# Reshaping an antibody Fv against the cell cycle regulator GcrA

The surface that this antibody Fv initially covers on GcrA, a cell cycle regulator from Nitrobacteraceae, has two parts. One is a patch of helix and loop near the N-terminus, where alanines and a methionine lie among charged side chains. The other is a stretch near the C-terminus.

Target sequence, possibly a single domain: MMPLIRPWSAEESEKLKAMAEAGASPIKIAAAMKRNVQAVRRQANRLGISLPTTRETRKRQRALEAEATRSSA

Starting design: VH: EVQLAESGGGLVQPGGSLRLSCAASGFTFSDYSMHWVRQVTGNGLEWVSTISDGGSTYYSDSVKGRFTVSRENAKNALFLQINGLRAGDTAVYYCARSQPGVRSNFALWGRGTLVTVSS VL: DIQMTQSPSSLSASLGDRVTITCRASQTVGFSVNWYQQKPGKAPKLLIYGTAVLAIGVPSRFSGSGSGTDFTLTISSLQPEDFATYYCQQGYDTSALTFGQGTRLEIK

In silico complex, binder last:
């Protein structure tokens, strides 16, 4: 029986680490890696990587959206 | 509104000095690493200097010993003292900010200020 | 310092084309590559960071991939506003950040 949870390869774990170190939110990492957000949070926890909280993520997202809107004008 | 605005560029003789400033607004300045990146007309981008959110400074080899980066968090300001200027330092100088909590990328940019070194 | 070499230096493409720009690092940079777009007379704009993460507001036709020394930026369907110069940049050695030399994209 195949597992319902896709395991993380060493390469995928290094990619997660690099994205987190680059300042990506858990939602952005999940989108880039085609993983659900909980899988990203669980793997980050196993690796000892700190990810922003939901509140910090929303604050950062709004700031970046304001920057993107200004840039496109 | 989130923005960076550089000033202090101009025409200077070889061996001269300028002080570049970058005014930041719309974000908590002290939380971010800040950078200077320059671009010679018609050429690519060159990283010049970084000052981290903790105040650690880093310089490219081409400017080490001549340039000094600093910040005044109370004034939301980044500075670059540029001394011993050479023809090769002629460029547009950009102020840039990383993504929160990192110093590996340039997520927000100012419009740039032109430094011209000529006799 | 880690040298970043982009290919090609320039290219022309038609609207709707799929465009790929490559960036090669002189030593491994893991997944720590960023991509920037710069239009004439404007400051650069962050497009992609961490190899594949789209910056906010960047259209989904932009994508990034790669690892180690070889990285690509892809535009899946070229639009008129994509005329620009594109730069890769390594963020692996944060004490000596470096850019590629740039790729000028012209639209036929």
């Amino acid at each position: 029986m195949m597992p319902l949870i896709r395991p993380w390869s060493a390469e995928e774990s290094e990619k997660l680490k690099a994205m987190a170190e680059a300042g990506a939110s858990p939602i952005k990492i999940a989108a880039a890696m085609k993983r659900n957000v909980q899988a990203v949070r669980r793997q980050a926890n196993r690796l000892g990587i700190s990810l922003p909280t939901t509140r910090e993520t929303r604050k950062r997202q709004r700031a970046l959206e304001a920057e993107a809107t200004r840039s496109s004008a | 509104e989130v923005q960076l605005a550089e000033s202090g560029g101009g025409l200077v003789q070889p061996g001269g000095s300028l002080r570049l400033s970058c005014a930041a607004s719309g974000f908590t300045f002290s939380d971010y690493s800040m950078h200077w990146v320059r671009q010679v007309t018609g050429n690519g981008l060159e990283w010049v200097s970084t000052i981290s959110d903790g105040g650690s400074t880093y310089y490219s080899d081409s400017v080490k010993g001549r340039f000094t980066v600093s910040r005044e968090n109370a004034k939301n300001a980044l500075f670059l003292q540029i001394n011993g200027l050479r023809a090769g330092d002629t460029a547009v100088y950009y102020c840039a900010r990383s993504q929160p909590g990192v110093r590996s990328n340039f997520a927000l940019w100012g419009r740039g200020t032109l430094v011209t070194v000529s006799s | 310092d880690i040298q970043m070499t982009q290919s090609p230096s320039s290219l022309s493409a038609s609207l709707g084309d799929r465009v790929t720009i490559t960036c090669r690092a002189s030593q491994t940079v893991g997944f720590s590559v960023n991509w920037y777009q710069q239009k004439p007379g404007k400051a650069p704009k962050l497009l992609i960071y961490g190899t594949a993460v789209l910056a906010i507001g960047v259209p989904s036709r932009f994508s990034g991939s790669g690892s180690g020394t070889d990285f690509t930026l892809t535009i899946s369907s070229l639009q008129p506003e994509d005329f620009a110069t594109y730069y890769c940049q390594q963020g692996y050695d944060t004490s000596a950040l470096t850019f590629g030399q740039g790729t000028r994209l012209e639209i036929k």

Structures and outcomes here are computed rather than measured, with each change judged by the score of a predicted interface. Binder residues are marked HC (heavy chain) or LC (light chain) and numbered sequentially along each chain; unmarked residues belong to the target. Each trial makes replacements in the parent, the best design so far.

## Trial 1. What do HC Val102Phe and LC Phe31Tyr do together?

Result: Computed binding goes down, so the starting design remains the parent. In it, HC Val102 of CDR-H3 rests on Ala22, while LC Phe31 of CDR-L1 lies against Glu11, Glu14 and Lys15. The variant cannot be placed reliably on the target. Either the new ring or the added hydroxyl could be responsible.

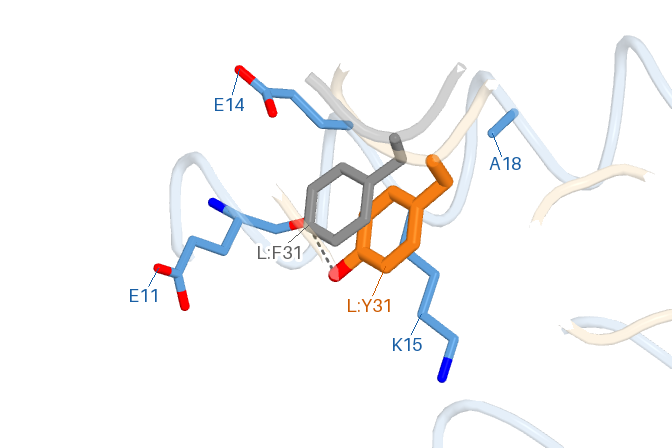
LC Phe31Tyr beside Glu11, Glu14, Lys15 and Ala18, with the old side chain gray, the new one orange and target residues blue. Throughout, dashed lines are the polar contacts of just the one model drawn; the text counts only contacts that most of the models share.

## Trial 2. How does the design fare with HC Gln99Gly and LC Gly50Ala?

Result: The pair is predicted to boost binding and is carried forward. HC position 99 in CDR-H3 gives up marginal contacts, while the new methyl group of LC Ala50 in CDR-L2 settles against hydrophobic Met19. The binder moves, bringing LC Phe31 onto Ala18 and breaking heavy-chain links to Glu67 and Arg70. Closer packing on the N-terminal patch may outweigh those losses, though neither replacement is tested alone.

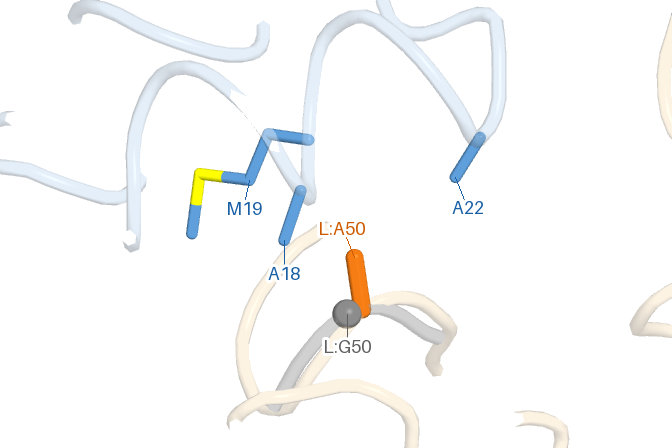
LC Gly50Ala with Ala18, Met19 and Ala22.

## Trial 3. What happens with HC Thr28Trp?

Result: Computed binding is essentially unchanged, and the parent stays. The threonine in CDR-H1 has no lasting contact, whereas tryptophan reaches Ala63, Leu64 and Glu67 as the binder repositions. Covering more of the C-terminal stretch apparently brings little net benefit.

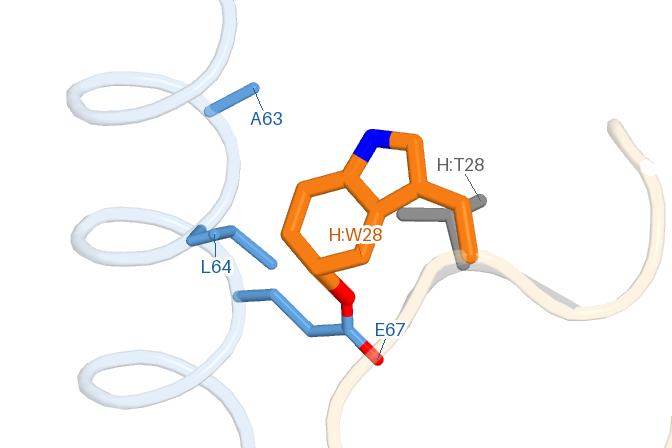
HC Thr28Trp near Ala63, Leu64 and Glu67, with the old binder overlaid on the new pose.

## Trial 4. What comes of HC Val102Ser, HC Ala107Glu and LC Ala52Ser?

Result: This variant is inferior by the score and is set aside. HC Ser102 stays on Ala22 and hydrogen-bonds to the Glu21 backbone. HC Glu107 forms a salt bridge with Arg60, and LC Ser52 hydrogen-bonds to Lys15; the alanines they replace made little or no contact. However, LC Phe31 leaves Ala18 and LC Val53 leaves Ala24. The polar gains may not repay the lost nonpolar packing.

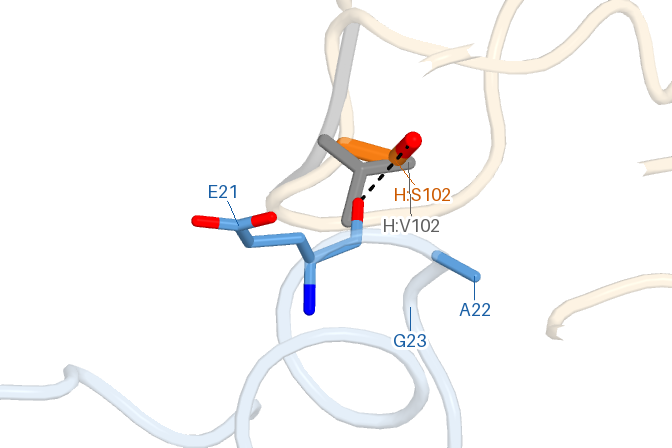
HC Val102Ser with Glu21, Ala22 and Gly23, the old binder overlaid on the new pose.

## Trial 5. What is the effect of LC Val53Phe?

Result: The score hardly moves, so valine stays. In CDR-L2 it touches Met19, Ala24 and Lys28; the larger ring exchanges Met19 for Ala32. The heavy chain picks up Leu64 and Glu67, but HC Val102 loses Ala22 and LC Phe31 loses Glu11 and Glu14. These trades seem to cancel.

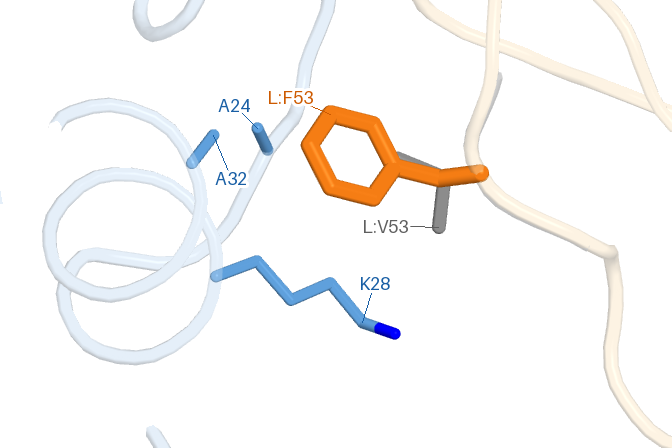
LC Val53Phe with Ala24, Lys28 and Ala32, the old binder overlaid on the new pose.

## Trial 6. What does LC Leu54Ile do?

Result: It is expected neither to help nor to hurt, and is not adopted. This CDR-L2 residue hydrogen-bonds to Lys28 through its backbone, which isoleucine does equally well. A shift takes LC Phe31 off Ala18 without evident cost, so that contact alone is probably not decisive.

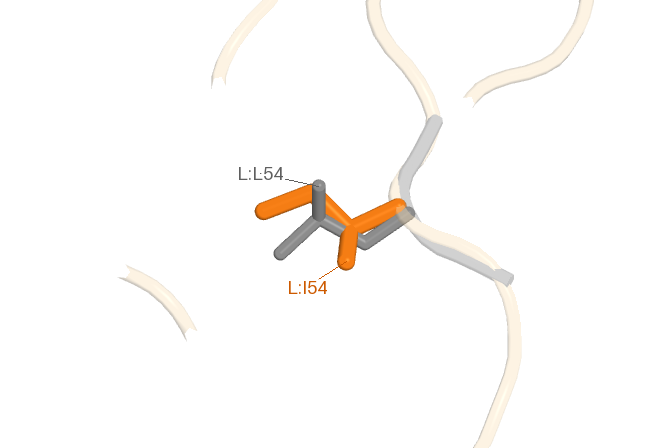
LC Leu54Ile, with the old binder overlaid on the new pose and no target residue close enough to draw.

## Trial 7. How do LC Phe31Tyr and LC Tyr49Glu play out?

Result: They are predicted to diminish binding sharply and are discarded. In the parent, LC Phe31 lies along the helix from Glu11 to Ala18, and the framework residue LC Tyr49 covers Ala22 and Ala24. No dependable complex emerges for the variant. A carboxylate is a poor partner for two alanines, but the hydroxyl at LC position 31 may also contribute.

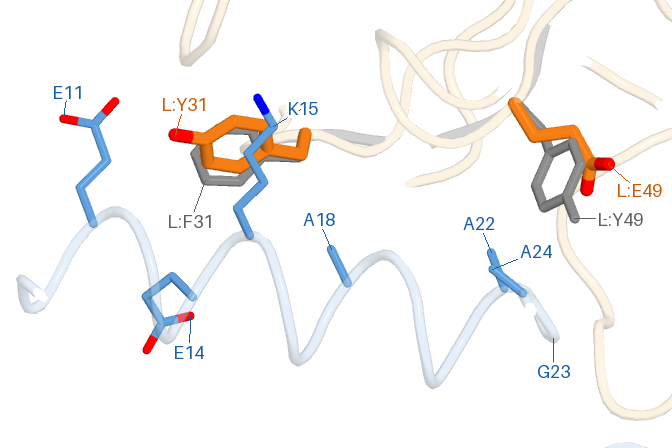
LC Phe31Tyr and LC Tyr49Glu overlaid on the earlier pose, near Glu11, Lys15, Ala22 and Ala24.

## Trial 8. What follows from HC Asn105Tyr?

Result: Computed binding goes up, and this becomes the parent. The asparagine in CDR-H3 only grazes Ala22 in the outgoing parent. With some movement of the binder, tyrosine both lies against Ala22 and hydrogen-bonds to its backbone. That combination plausibly suits an alanine, whose tiny side chain leaves the backbone accessible.

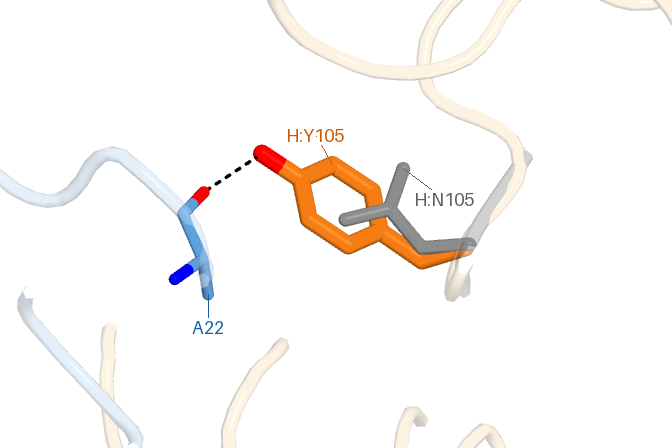
HC Asn105Tyr beside Ala22, with the old binder overlaid on the new pose.

## Trial 9. What happens with HC Val102Ala and HC Tyr105Leu?

Result: The pair is expected to hurt binding badly, and the parent stands. Both new residues still touch Ala22, but leucine cannot reproduce the tyrosine's hydrogen bond, and alanine offers less surface than valine. LC Val53 also loses Ala24, while HC Pro100 gains Arg60 and Leu64. A looser hold around Ala22 is a likely cause, with each replacement's share unknown.

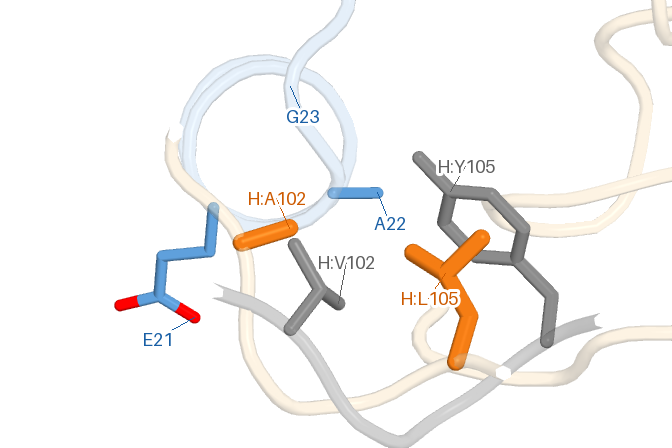
HC Val102Ala and HC Tyr105Leu with Glu21, Ala22 and Gly23.

## Trial 10. What do HC Ser33Ala and HC Ser98Gly bring?

Result: Predicted binding stays about level, so the parent is retained. These positions, in CDR-H1 and CDR-H3, make no persistent contact with the target before or after. Removing their hydroxyls accompanies a shift in placement but adds nothing to the interface.

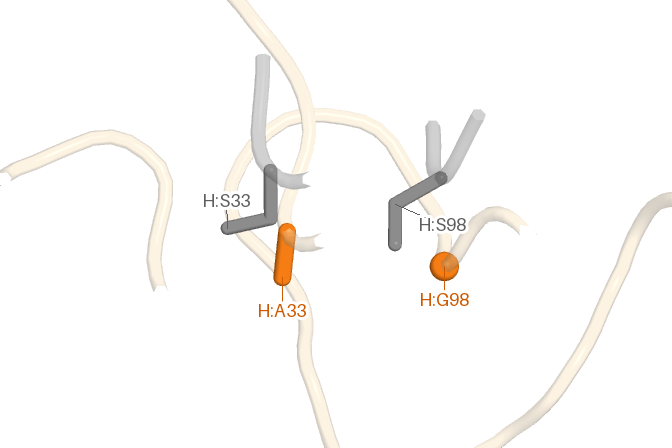
HC Ser33Ala and HC Ser98Gly, with no target residue close enough to draw.

## Trial 11. How does LC Ala96Arg fare?

Result: The score shows no real difference, and alanine stays. Neither residue at this CDR-L3 position engages the target consistently, so the added positive charge appears to find no partner there.

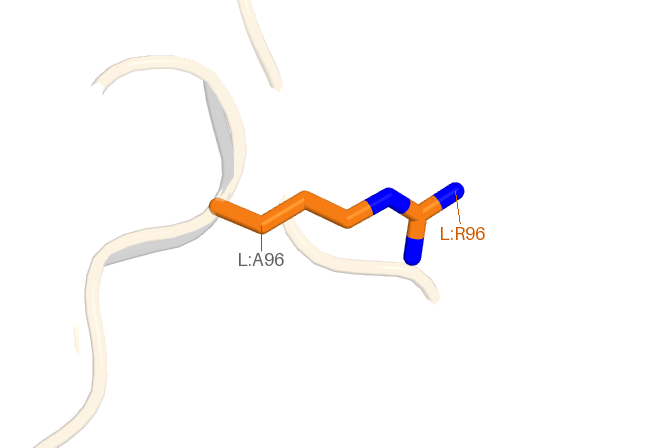
LC Ala96Arg, with the old binder overlaid on the new pose and no target residue close enough to draw.

## Trial 12. What comes of HC Arg97Tyr and LC Ile56Val?

Result: Computed binding holds roughly steady, and neither replacement is kept. HC Arg97 in CDR-H3 has no stable contact in the parent, whereas tyrosine touches and hydrogen-bonds to Glu67. LC position 56 in CDR-L2 goes from brushing Lys28 to resting on Gln61, Leu64 and Glu65. As in trial 3, new C-terminal contacts yield no clear gain.

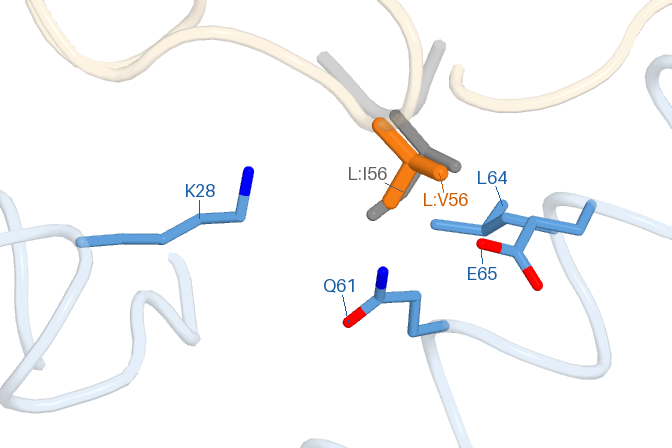
LC Ile56Val with Lys28, Gln61, Leu64 and Glu65.

## Trial 13. What is the effect of HC Val102Leu, HC Leu108Arg and LC Ala50Leu?

Result: The variant is far inferior by the score and is dropped. In the parent, HC Val102 sits on Ala22 and LC Ala50 on Met19, while HC Leu108 makes no regular contact. The variant's position on the target is uncertain. Enlarging two residues that already meet the target could crowd the interface, although the arginine cannot be ruled out.

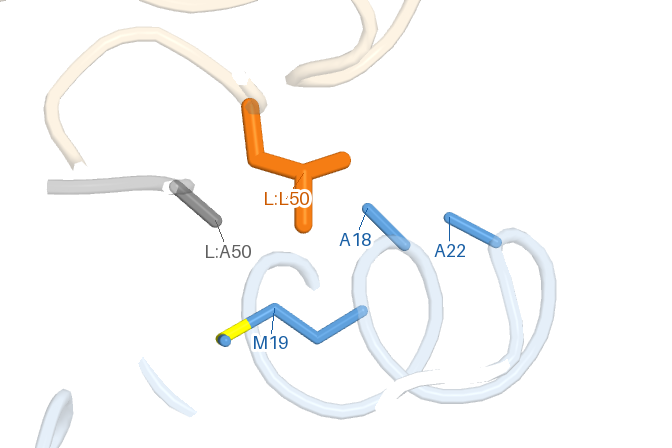
LC Ala50Leu with Ala18, Met19 and Ala22.

## Trial 14. What does LC Ala50Phe do by itself?

Result: Computed binding goes down steeply, so alanine remains. Its methyl group fits against Met19, whereas phenylalanine leaves no trustworthy binding arrangement. This single replacement suggests that the space is too tight for a large side chain, even a hydrophobic one, which also fits the leucine in trial 13.

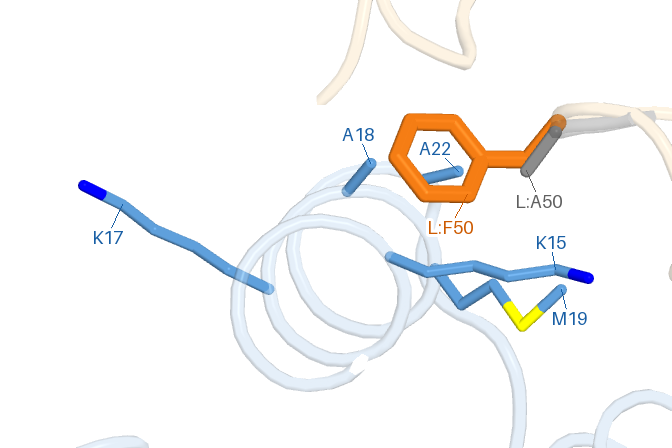
LC Ala50Phe overlaid on the earlier pose, near Lys15, Ala18, Met19 and Ala22.

## Trial 15. How do HC Ser33Ala, HC Ser98Gly and LC Ile56Glu work together?

Result: The variant is superior by the score, and all three replacements pass into the new parent. The two HC positions still make no lasting contact. LC Ile56 merely skims Lys28, but glutamate forms a salt bridge with it. Since the HC pair made little difference to the same parent in trial 10, the gain probably comes from the glutamate and its complementary charge.

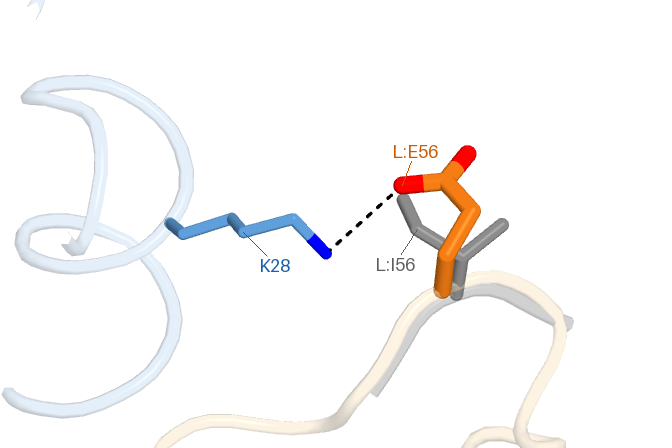
LC Ile56Glu beside Lys28, with the old binder overlaid on the new pose.

## Trial 16. What follows from LC Tyr49Val and LC Ala52Leu?

Result: A large loss of binding is predicted, and the parent is kept. LC Val49 retains Ala22 but lacks the tyrosine's contact with Ala24, while LC Leu52 remains only lightly in touch with Lys15 and Met19. The binder slides: LC Ala50 moves from Met19 to Ala18, HC Val102 moves from Ala22 to Glu21, and LC Phe31 leaves Ala18. Losing the ring, adding bulk nearby, or both may upset the fit.

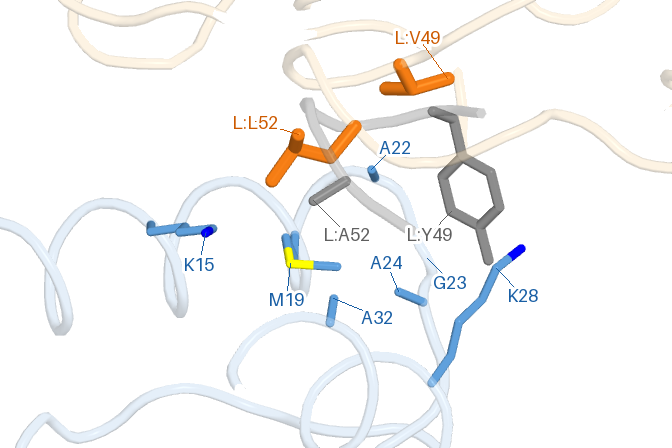
LC Tyr49Val and LC Ala52Leu with Lys15, Met19, Ala22 and Ala24.

## Trial 17. What happens with HC Val102Tyr, LC Phe31Asp and LC Tyr49Gln?

Result: Together they are expected to hurt binding severely, and none is kept. Three residues that cover the patch from Glu11 to Ala24 change at once, and the modelled complex becomes unreliable. Aspartate may be repelled by Glu11 and Glu14, glutamine offers the alanines no ring, and tyrosine may crowd Ala22. These effects cannot be separated.

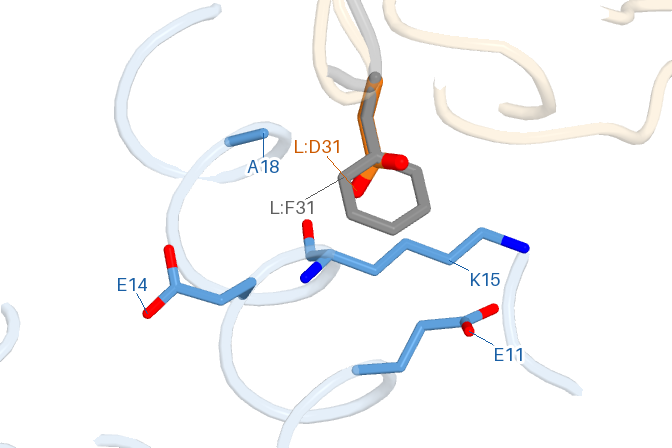
LC Phe31Asp overlaid on the earlier pose, near Glu11, Glu14, Lys15 and Ala18.

## Trial 18. What do HC Pro100Ile, HC Ser104Lys and LC Ala50Gly do?

Result: They are predicted to diminish binding and are not carried forward. In CDR-H3, where neither old residue holds a contact, HC Ile100 reaches Thr54 and HC Lys104 just brushes Glu21 and Ala22. LC Gly50 largely gives up Met19. The missing methyl group is a plausible cause, consistent with trial 2, but replacing proline may also alter the loop.

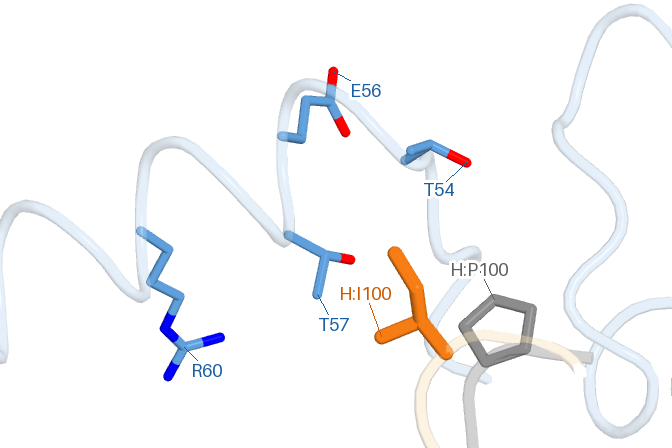
HC Pro100Ile with Thr54, Glu56, Thr57 and Arg60.

## The best design and what the target wants

The best design comes from trial 15 and carries HC Ser33Ala, HC Ser98Gly, HC Gln99Gly, HC Asn105Tyr, LC Gly50Ala and LC Ile56Glu. It is far superior to the start by the score, and its interface is predicted with confidence.

Final design: VH: EVQLAESGGGLVQPGGSLRLSCAASGFTFSDYAMHWVRQVTGNGLEWVSTISDGGSTYYSDSVKGRFTVSRENAKNALFLQINGLRAGDTAVYYCARGGPGVRSYFALWGRGTLVTVSS VL: DIQMTQSPSSLSASLGDRVTITCRASQTVGFSVNWYQQKPGKAPKLLIYATAVLAEGVPSRFSGSGSGTDFTLTISSLQPEDFATYYCQQGYDTSALTFGQGTRLEIK

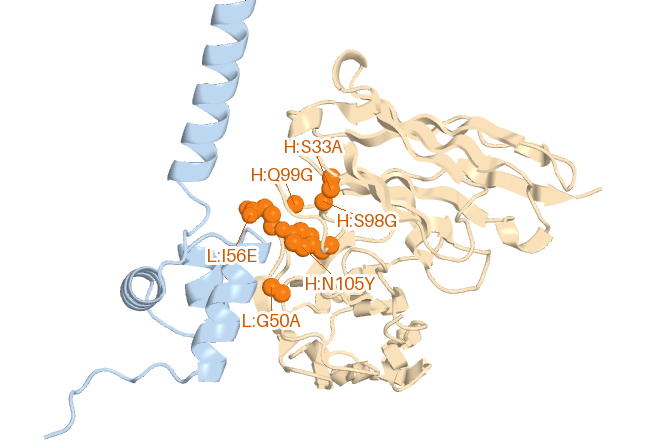
The whole final complex, with the target pale blue, the binder pale orange and side chains that differ from the start as orange spheres.

The predictions favor a close fit over the helix and loop surface from Glu11 to Lys28. On the heavy chain, HC Tyr105 gives Ala22 both packing and a backbone hydrogen bond, with compact HC Val102 alongside. On the light chain, they favor aromatic LC Phe31 along the helix, aromatic LC Tyr49 over Ala22 and Ala24, and small LC Ala50 against Met19. Hydrophobic LC Val53 spans Met19, Ala24 and Lys28, and phenylalanine is tolerated there. Lys28 is best met by acidic LC Glu56, together with the backbone of LC position 54.

The clearest thing to avoid is bulk at LC position 50. Every variant that replaces HC Val102, LC Phe31 or LC Tyr49 also scores lower, although each includes other replacements. Extra contacts with the C-terminal stretch bring no clear predicted gain, so the predictions favor preserving the packing around Met19 and Ala22 while pairing Lys28 with a negative charge.